# Shaping a nanobody against a DUF1893 domain

The site on this DUF1893 domain-containing protein, from an unclassified bacterium, poses a mixed chemical problem. Nonpolar side chains on a strand and its neighbouring loops lie close to both acidic and basic groups. A binder has to cover the greasy surface while leaving each nearby charge either a partner or access to water. Every structure and outcome here is computed, and none is measured.

Target sequence: MKEWQEKIDDLQQAGLTLQVEKAGRVIFASAEPMLKPLLLCLQRRRSDMAGATVIDKIVGRAAAYLCVEGKVAEVITPLASHGAQEVLQQAGIPLQAQRVVAQIMNRDNTGPCPMEQLAGQARSAEEFYQALSARIAVKQAQE

Starting nanobody (VHH), 113 residues: DVQLQASGGGSVQAGGSLRLSCVASQNIFADGLVGWYRQVPGSQRERVALILEETIIYAGSVEGRFTISRDNAKNSIYLQMNNLKPEDSAVYYCRAKYGRSYWGQGTQVTVSS

The predicted pose of the binder on its target:
Amino acid sequence: MKEWQEKIDDLQQAGLTLQVEKAGRVIFASAEPMLKPLLLCLQRRRSDMAGATVIDKIVGRAAAYLCVEGKVAEVITPLASHGAQEVLQQAGIPLQAQRVVAQIMNRDNTGPCPMEQLAGQARSAEEFYQALSARIAVKQAQE
Amino acid sequence: DVQLQASGGGSVQAGGSLRLSCVASQNIFADGLVGWYRQVPGSQRERVALILEETIIYAGSVEGRFTISRDNAKNSIYLQMNNLKPEDSAVYYCRAKYGRSYWGQGTQVTVSS
């Protein structure tokens, strides 16, 4: 069995959505859904994230942009999108995926996930990160 | 070369409490992804509670009833299980992921109605 497939099995057994490893150690882990874990890791652990291995439950274009912004060494996932492949390939970041789909769908399977729509408008990882951060800041000010 | 020893299982009636302990032969709980899993025969092991540094992650089915804790001076982790339900019956395993993964031998918890 390939080592990266064992890491996917481990993530699933632990019921996690994200596990970030560097130098054989886990530096971040979360069971929270969507992009929140990657964003929090990037915001609080940026220096540790650089050069790390990201094991994530679902990697679309949005997650891929956050991985590029974090300068990760590789991405491992059971499910990736074509947009994720494009983003990571352009950044020179290896991607290991069990399945690849055209796009990540919303909860109702009626269209792209909202974060994938936002990511589709961005031209770079930095642009997406700034757009996501601004969106979160506006939402927090309204509450 | 690292050994984990789990203990504290037993039989209790529903609503009861148990406290599980896991002792490591070396100091590996401080910096690892560590915690408790459980397994019912015929099912996969599932996460009960994990600690990584200050982050604690519980399974939804046990949140509010179970508390994981760590004592680095004693190379130990614990699982306080309150308000136990028959669905909590399982073999409980401690685990530490520190470079590679280390598992304890498991301790049986049986909750009768």
């Amino acid at each position: 069995m390939k080592e990266w497939q064992e890491k996917i099995d481990d993530l699933q057994q632990a019921g996690l959505t994200l596990q970030v490893e560097k130098a054989g150690r886990v530096i971040f882990a979360s069971a929270e859904p969507m992009l929140k874990p990657l964003l929090l890791c990037l915001q609080r652990r940026r220096s540790d994230m650089a050069g790390a291995t990201v094991i994530d439950k679902i990697v679309g274009r949005a997650a891929a942009y956050l991985c590029v912004e974090g300068k990760v060494a590789e991405v491992i996932t059971p499910l990736a999108s074509h947009g994720a492949q494009e983003v990571l390939q352009q950044a020179g970041i290896p991607l290991q995926a069990q399945r690849v789909v055209a796009q990540i769908m919303n909860r109702d399977n009626t269209g792209p996930c909202p974060m994938e729509q936002l990511a589709g408008q961005a031209r770079s990882a930095e642009e997406f990160y700034q757009a996501l951060s601004a969106r979160i800041a506006v939402k927090q000010a309204q509450e | 070369d690292v050994q984990l020893q789990a203990s504290g299982g037993g039989s209790v009636q529903a609503g009861g409490s148990l406290r599980l302990s896991c002792v490591a032969s070396q100091n590996i709980f401080a910096d690892g992804l560590v915690g408790w899993y459980r397994q019912v025969p015929g099912s996969q092991r599932e996460r009960v509670a994990l600690i990584l540094e200050e982050t604690i992650i519980y399974a939804g089915s046990v949140e509010g009833r179970f508390t994981i804790s760590r004592d680095n001076a004693k190379n130990s982790i614990y699982l306080q299980m309150n308000n136990l339900k028959p669905e909590d019956s399982a073999v409980y395993y401690c685990r530490a992921k520190y470079g590679r993964s280390y598992w304890g031998q498991g301790t049986q918890v049986t909750v009768s109605s």

Numbering runs sequentially along each chain and follows no antibody scheme. Target residues are marked as such, and all others belong to the binder. Each trial is made on the reference, the best design so far, and compared with it.

## Trial 1: D31K

D31, in CDR1, only grazes target R25. Replacing it with lysine gives a predicted gain, and this design becomes the reference. K31 likewise just brushes that arginine, while L50 loses its packing against target L16. The contacts do not explain why a positive charge should do better here.

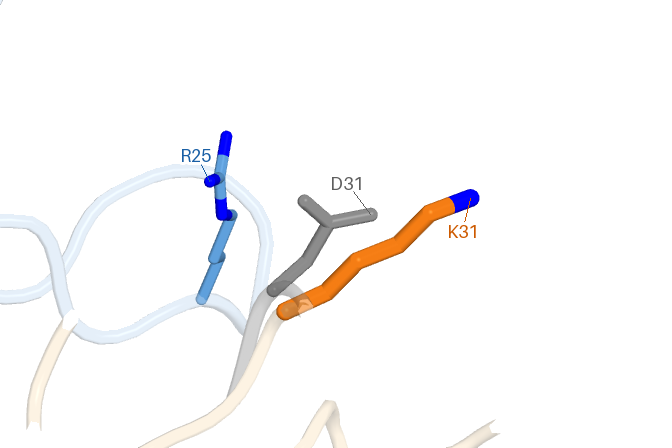
D31K beside target R25, with the old side chain in gray, the new one in orange and target residues in blue. Only one of the repeated predictions is pictured each time, with dashes for its possible hydrogen bonds; the discussion ignores those that don't recur across predictions.

## Trial 2: L50F, R95H, G99E

L50, in CDR2, now lies at the fringe of target A14 and L16. In CDR3, R95 forms a salt bridge with target D10, and G99 makes a backbone hydrogen bond with target G24. The three replacements bring a large predicted loss and are dropped. No reliable bound arrangement emerges. Histidine, shorter and mostly neutral, probably cannot keep the salt bridge, though any of the three could be responsible.

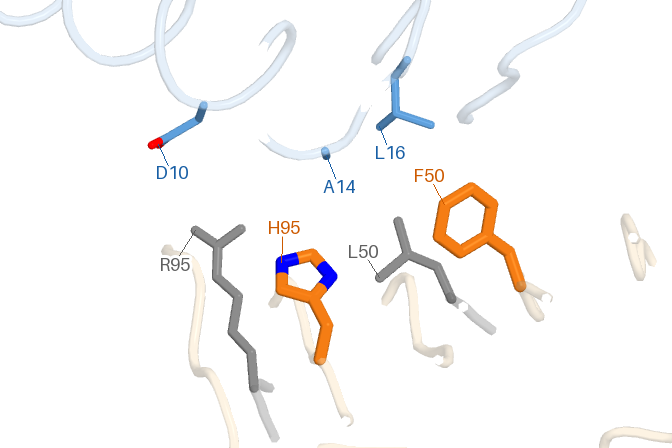
L50F and R95H with target D10, A14 and L16.

## Trial 3: L52Y, I57P, K97F

In CDR2, L52 rests on target V26 and F28, and I57 on target A29 and S30. K97, in CDR3, bridges target D10 and E21 and lies against target V26. This variant is predicted to bind far worse, so the reference stays. Its placement on the target is uncertain. Phenylalanine cannot pair with the two acids, and proline may distort the CDR2 backbone, but the effects cannot be separated.

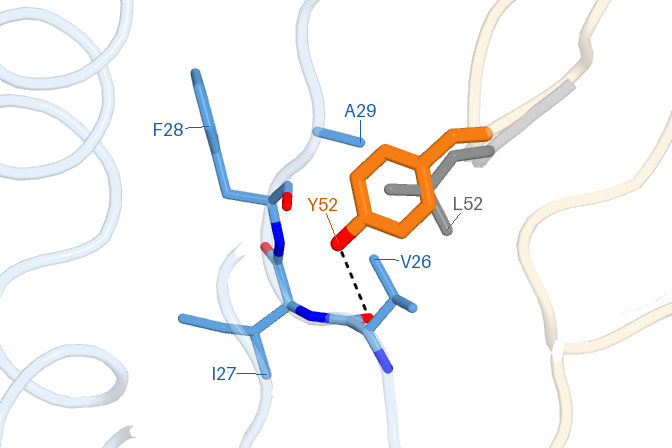
L52Y with target V26, I27, F28 and A29.

## Trial 4: F29M, I56L, G99R

Neither F29 in CDR1 nor I56 in CDR2 has a steady target contact, while G99 bonds to target G24 through its backbone. The result is a predicted gain, and all three replacements are carried forward.

R99 keeps that bond and adds one to the backbone of target A23, while M29 and L56 stay out of contact. I57 picks up target L16, and the binder's own R45 loses its packing on target Q13. The added hydrogen bond is a plausible contributor, although the gain belongs to the whole set.

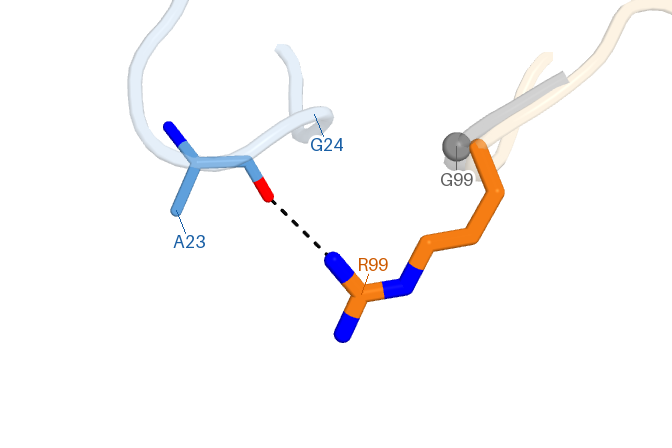
G99R with target A23 and G24.

## Trial 5: L33V, R95P, Y98L

L33, in CDR1, sits against target V26, R95 pairs with target D10, and Y98 in CDR3 leans on target R25. A large predicted loss follows, and none of the replacements is kept. With no dependable model of the complex, the cause is a matter of inference. Proline removes a charge and a backbone hydrogen-bond donor, while the two smaller side chains may leave gaps.

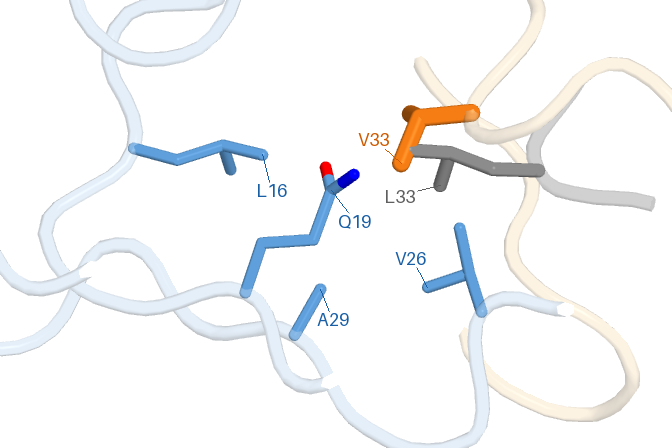
L33V with target L16, Q19, V26 and A29.

## Trial 6: E53L, R99H

E53, in CDR2, forms a salt bridge with target R45, and R99 hydrogen-bonds to the backbone of target A23 and G24. The pair is predicted to bind much worse and is set aside. The binder finds no convincing position. Leucine leaves the target arginine without its acidic partner, which may matter, but histidine could also contribute.

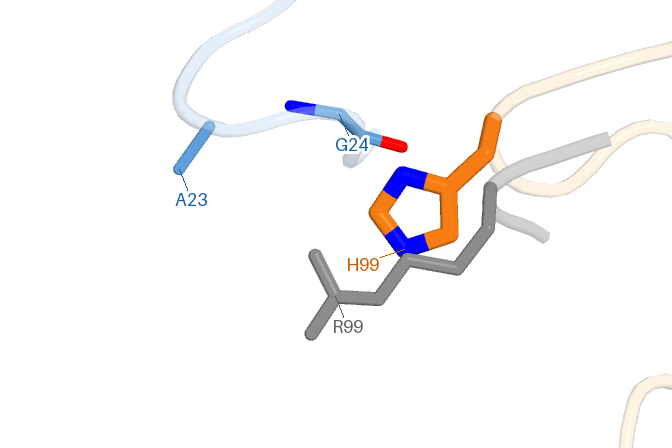
R99H with target A23 and G24.

## Trial 7: G32A

G32, in CDR1, has no steady contact with the target. With alanine, predicted binding is essentially unchanged, and the reference keeps glycine. A32 makes no lasting contact either, so the loop seems to accommodate a methyl group without benefiting from it.

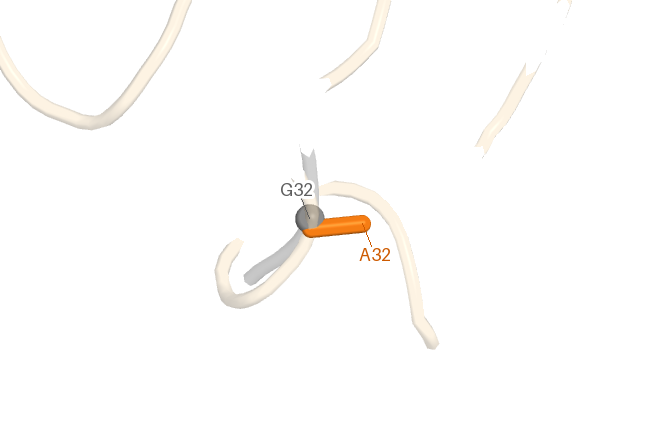
G32A, with no target residue near enough to be drawn.

## Trial 8: E53G

This replacement removes only the side chain of E53, the salt-bridge partner of target R45. The predicted loss is large, and glutamate stays. G53 holds no steady contact, and I57 slips off target L16 and S30. The ion pair probably helps seat CDR2 as a whole, although glycine's flexibility may add to the damage.

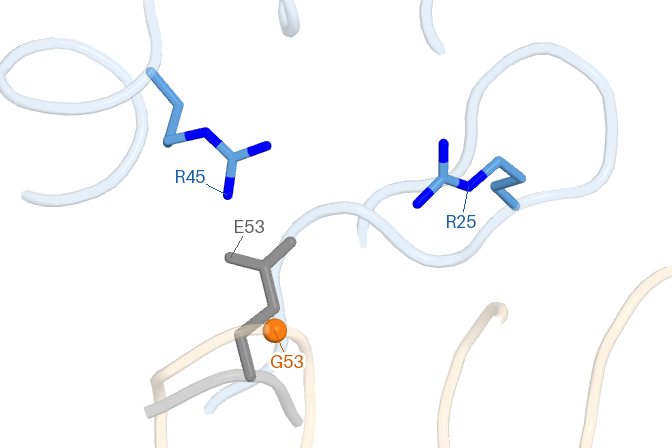
E53G with target R25 and R45.

## Trial 9: L33Y, L52F

Both leucines lie against target V26, and L52 also touches target F28. With two aromatic rings in their place, the design is predicted to bind far worse and is not kept.

Y33 moves to target A14 and L16, and F52 to target I27, F28 and A29, so neither covers target V26. I57 trades target L16 and A29 for target A31. R99 loses its backbone bond to target G24 and comes near the like charge of target R25. The rings appear to push the binder out of register.

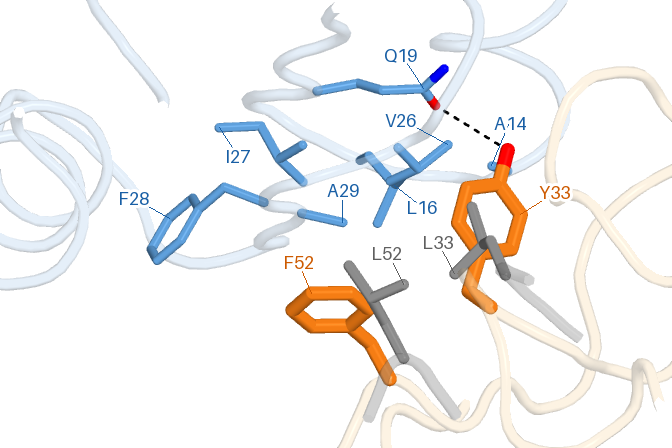
L33Y and L52F with target A14, L16, Q19 and V26 through A29.

## Trial 10: L33M, L52I, R95F

The same two leucines, on target V26 and F28, change together with R95, the partner of target D10. The combination gives a large predicted loss, leaving the reference in place.

M33 and I52 preserve the leucines' contacts, and I52 adds target A29, but F95 touches nothing steadily. R99 gains packing on target G24, while framework R47 loses it on target G15 and I57 on target L16 and A29. The missing salt bridge is the likeliest cause, though it is not tested alone.

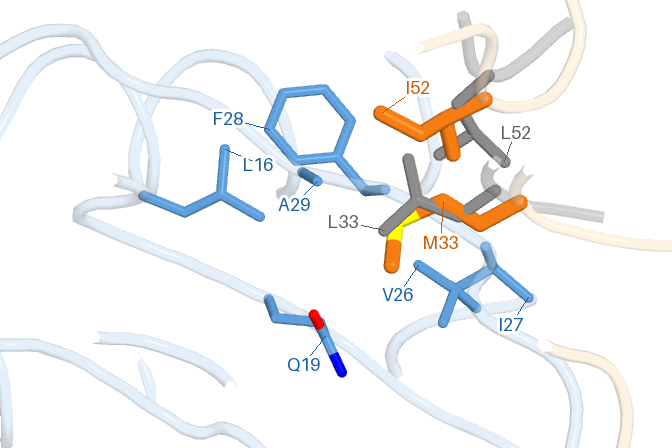
L33M and L52I with target L16, Q19 and V26 through A29.

## Trial 11: E54D, T55D, K97Y

In CDR2, E54 has no steady contact and T55 just reaches target A29. K97 pairs with target D10 and E21 and touches target V26. Predicted binding is much worse, and the set is discarded.

Neither aspartate engages the target. Y97 hydrogen-bonds to target K7, Q19 and E21 and keeps target V26 covered, but both salt bridges disappear. Packing also loosens at R47 and I57. Neutral hydrogen bonds may be a poor substitute for a positive charge between two acids.

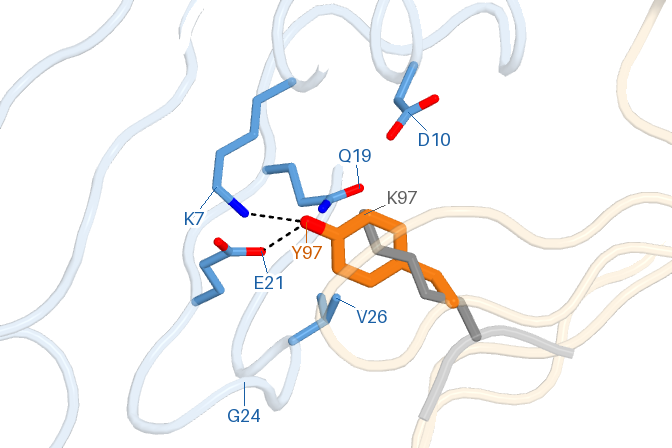
K97Y with target K7, D10, Q19, E21, G24 and V26.

## Trial 12: T55D, S101V

T55 skims target A29, and S101 in CDR3 has no steady partner. Together the replacements are predicted to bind better, and both enter the reference.

D55 forms a salt bridge with target R45, while V101 lightly touches target D10. L33 extends to target A29 and R95 to target A14. Framework Y37 gains a hydrogen bond to the backbone of target A14, as R47 loses its own and stops packing on target A14 and G15. The new ion pair may drive the gain, but valine's share is unknown. D55 makes no such bridge in trial 11, so its role seems to depend on its surroundings.

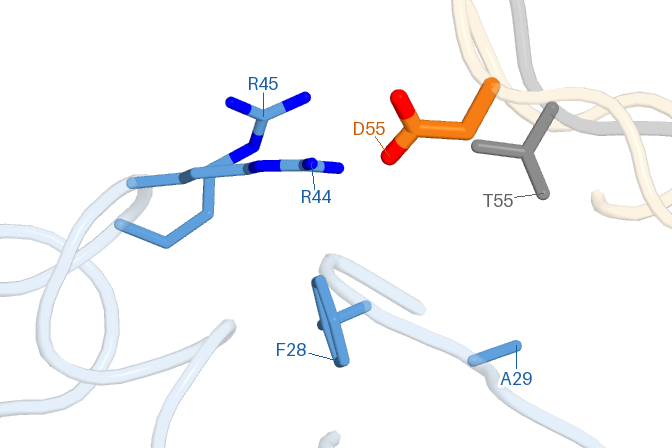
T55D with target F28, A29, R44 and R45.

## Trial 13: L33Y, D55R

L33 now covers target V26 and A29, and D55 pairs with target R45. Changing both produces a large predicted loss, so neither replacement is retained. The complex cannot be modelled with confidence. Arginine would face a like charge, and tyrosine may crowd the strand, as suspected in trial 9.

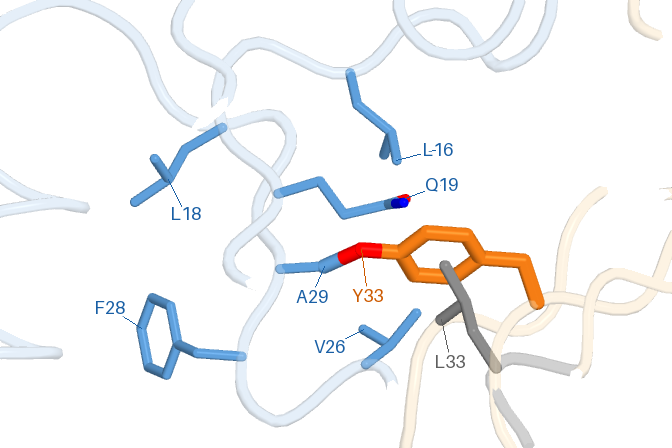
L33Y with target L16, L18, Q19, V26, F28 and A29.

## Trial 14: E53G

In the current reference, E53 makes only marginal contact with target R45. This time glycine leaves predicted binding about level, and the reference is unchanged. G53 again has no steady contact. The contrast with trial 8 suggests that D55 has taken over the job: the target arginine seems to need an acidic partner, which either position can supply.

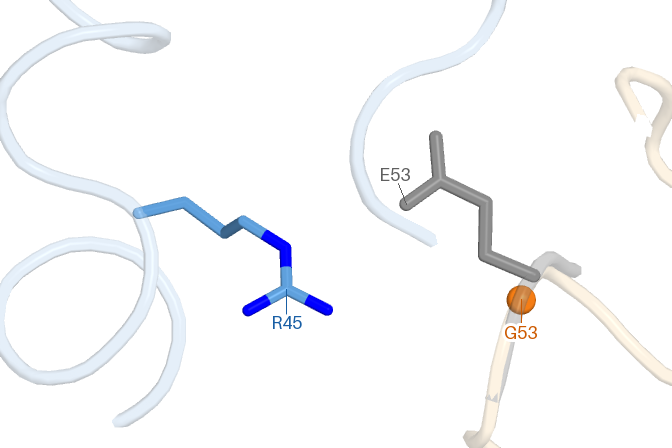
E53G with target R45.

## Trial 15: L52Y

L52 rests on target V26 and F28, and here it changes alone. The outcome is a predicted loss, and leucine stays. Y52 lies along target I27, F28 and A29 and hydrogen-bonds to the backbone of the last. It leaves target V26, however, and L33 loses target A29. As with phenylalanine in trial 9, the ring seems to fit only by sliding along the strand, and the hydrogen bond does not make up for it.

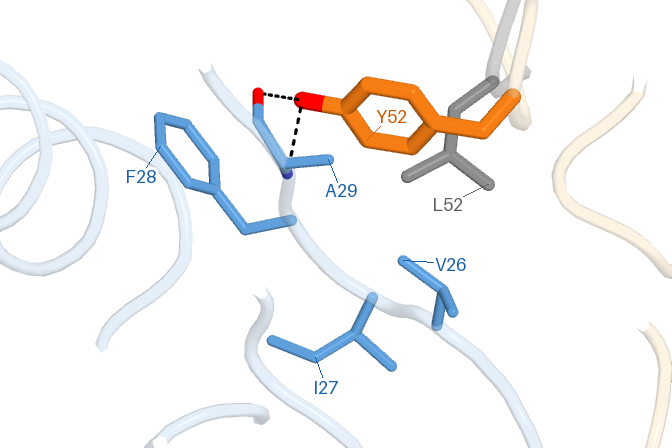
L52Y with target V26, I27, F28 and A29.

## Trial 16: L33M, L52R, V101L

L33 and L52 together cover target V26, F28 and A29, while V101 grazes target D10. This design is predicted to bind far worse and is not adopted. No trustworthy bound structure is obtained. Placing arginine on a nonpolar patch near target R45 is a plausible cause, but the other replacements cannot be cleared.

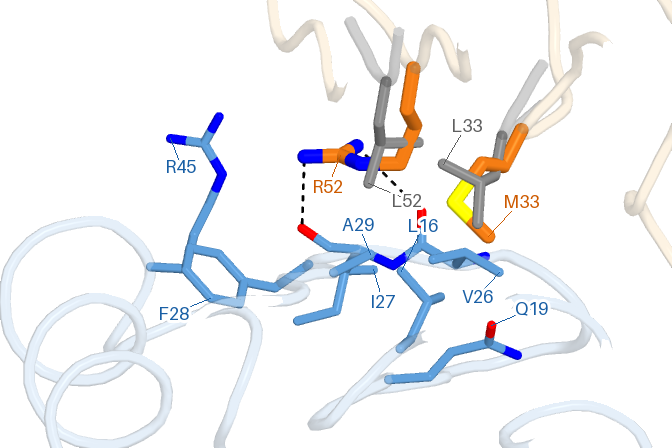
L33M and L52R with target L16, Q19, V26 through A29 and R45.

## The resulting design

The best design is the one from trial 12, carrying F29M, D31K, T55D, I56L, G99R and S101V. It is predicted to bind far better than the starting nanobody, and its interface is modelled with confidence.

Final sequence: DVQLQASGGGSVQAGGSLRLSCVASQNIMAKGLVGWYRQVPGSQRERVALILEEDLIYAGSVEGRFTISRDNAKNSIYLQMNNLKPEDSAVYYCRAKYRRVYWGQGTQVTVSS

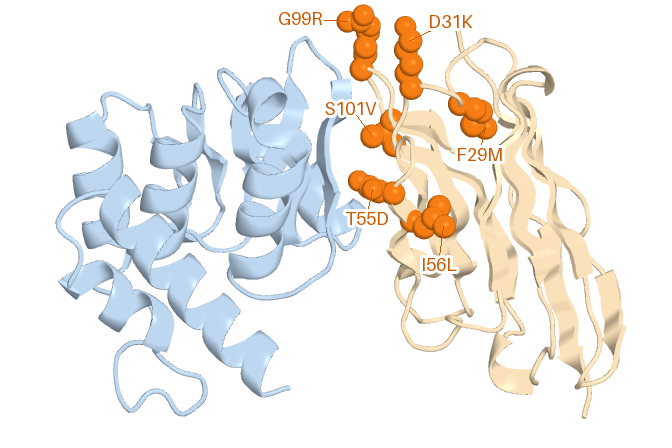
The whole final complex, with the target in pale blue, the binder in pale orange and side chains that differ from the start as orange spheres.

## What this target wants

The predictions favor a compact aliphatic centre, with L33 and L52 over target V26, F28 and A29, and I57 alongside. Every variant that changes either leucine fares worse, though only L52Y is tested alone.

Around that centre they favor complementary charges: R95 for target D10, K97 for target D10 and E21, and an acid at 55 or 53 for target R45. The evidence for the acid is the most direct, since positions 95 and 97 change only in combinations.

At the rim, framework Y37 and R47 hydrogen-bond to the backbone of target A14 and G15, respectively. Y98 lies against target R25, and R99 bonds backbone to backbone with target G24. K31 is favored despite the like charge of target R25, for no evident reason.

The predictions argue against aromatic rings at 33 and 52, neutral side chains at 95 and 97, and leaving target R45 unpaired or facing another positive charge. In these models, new contacts are worth little when they displace the central packing or cost a salt bridge.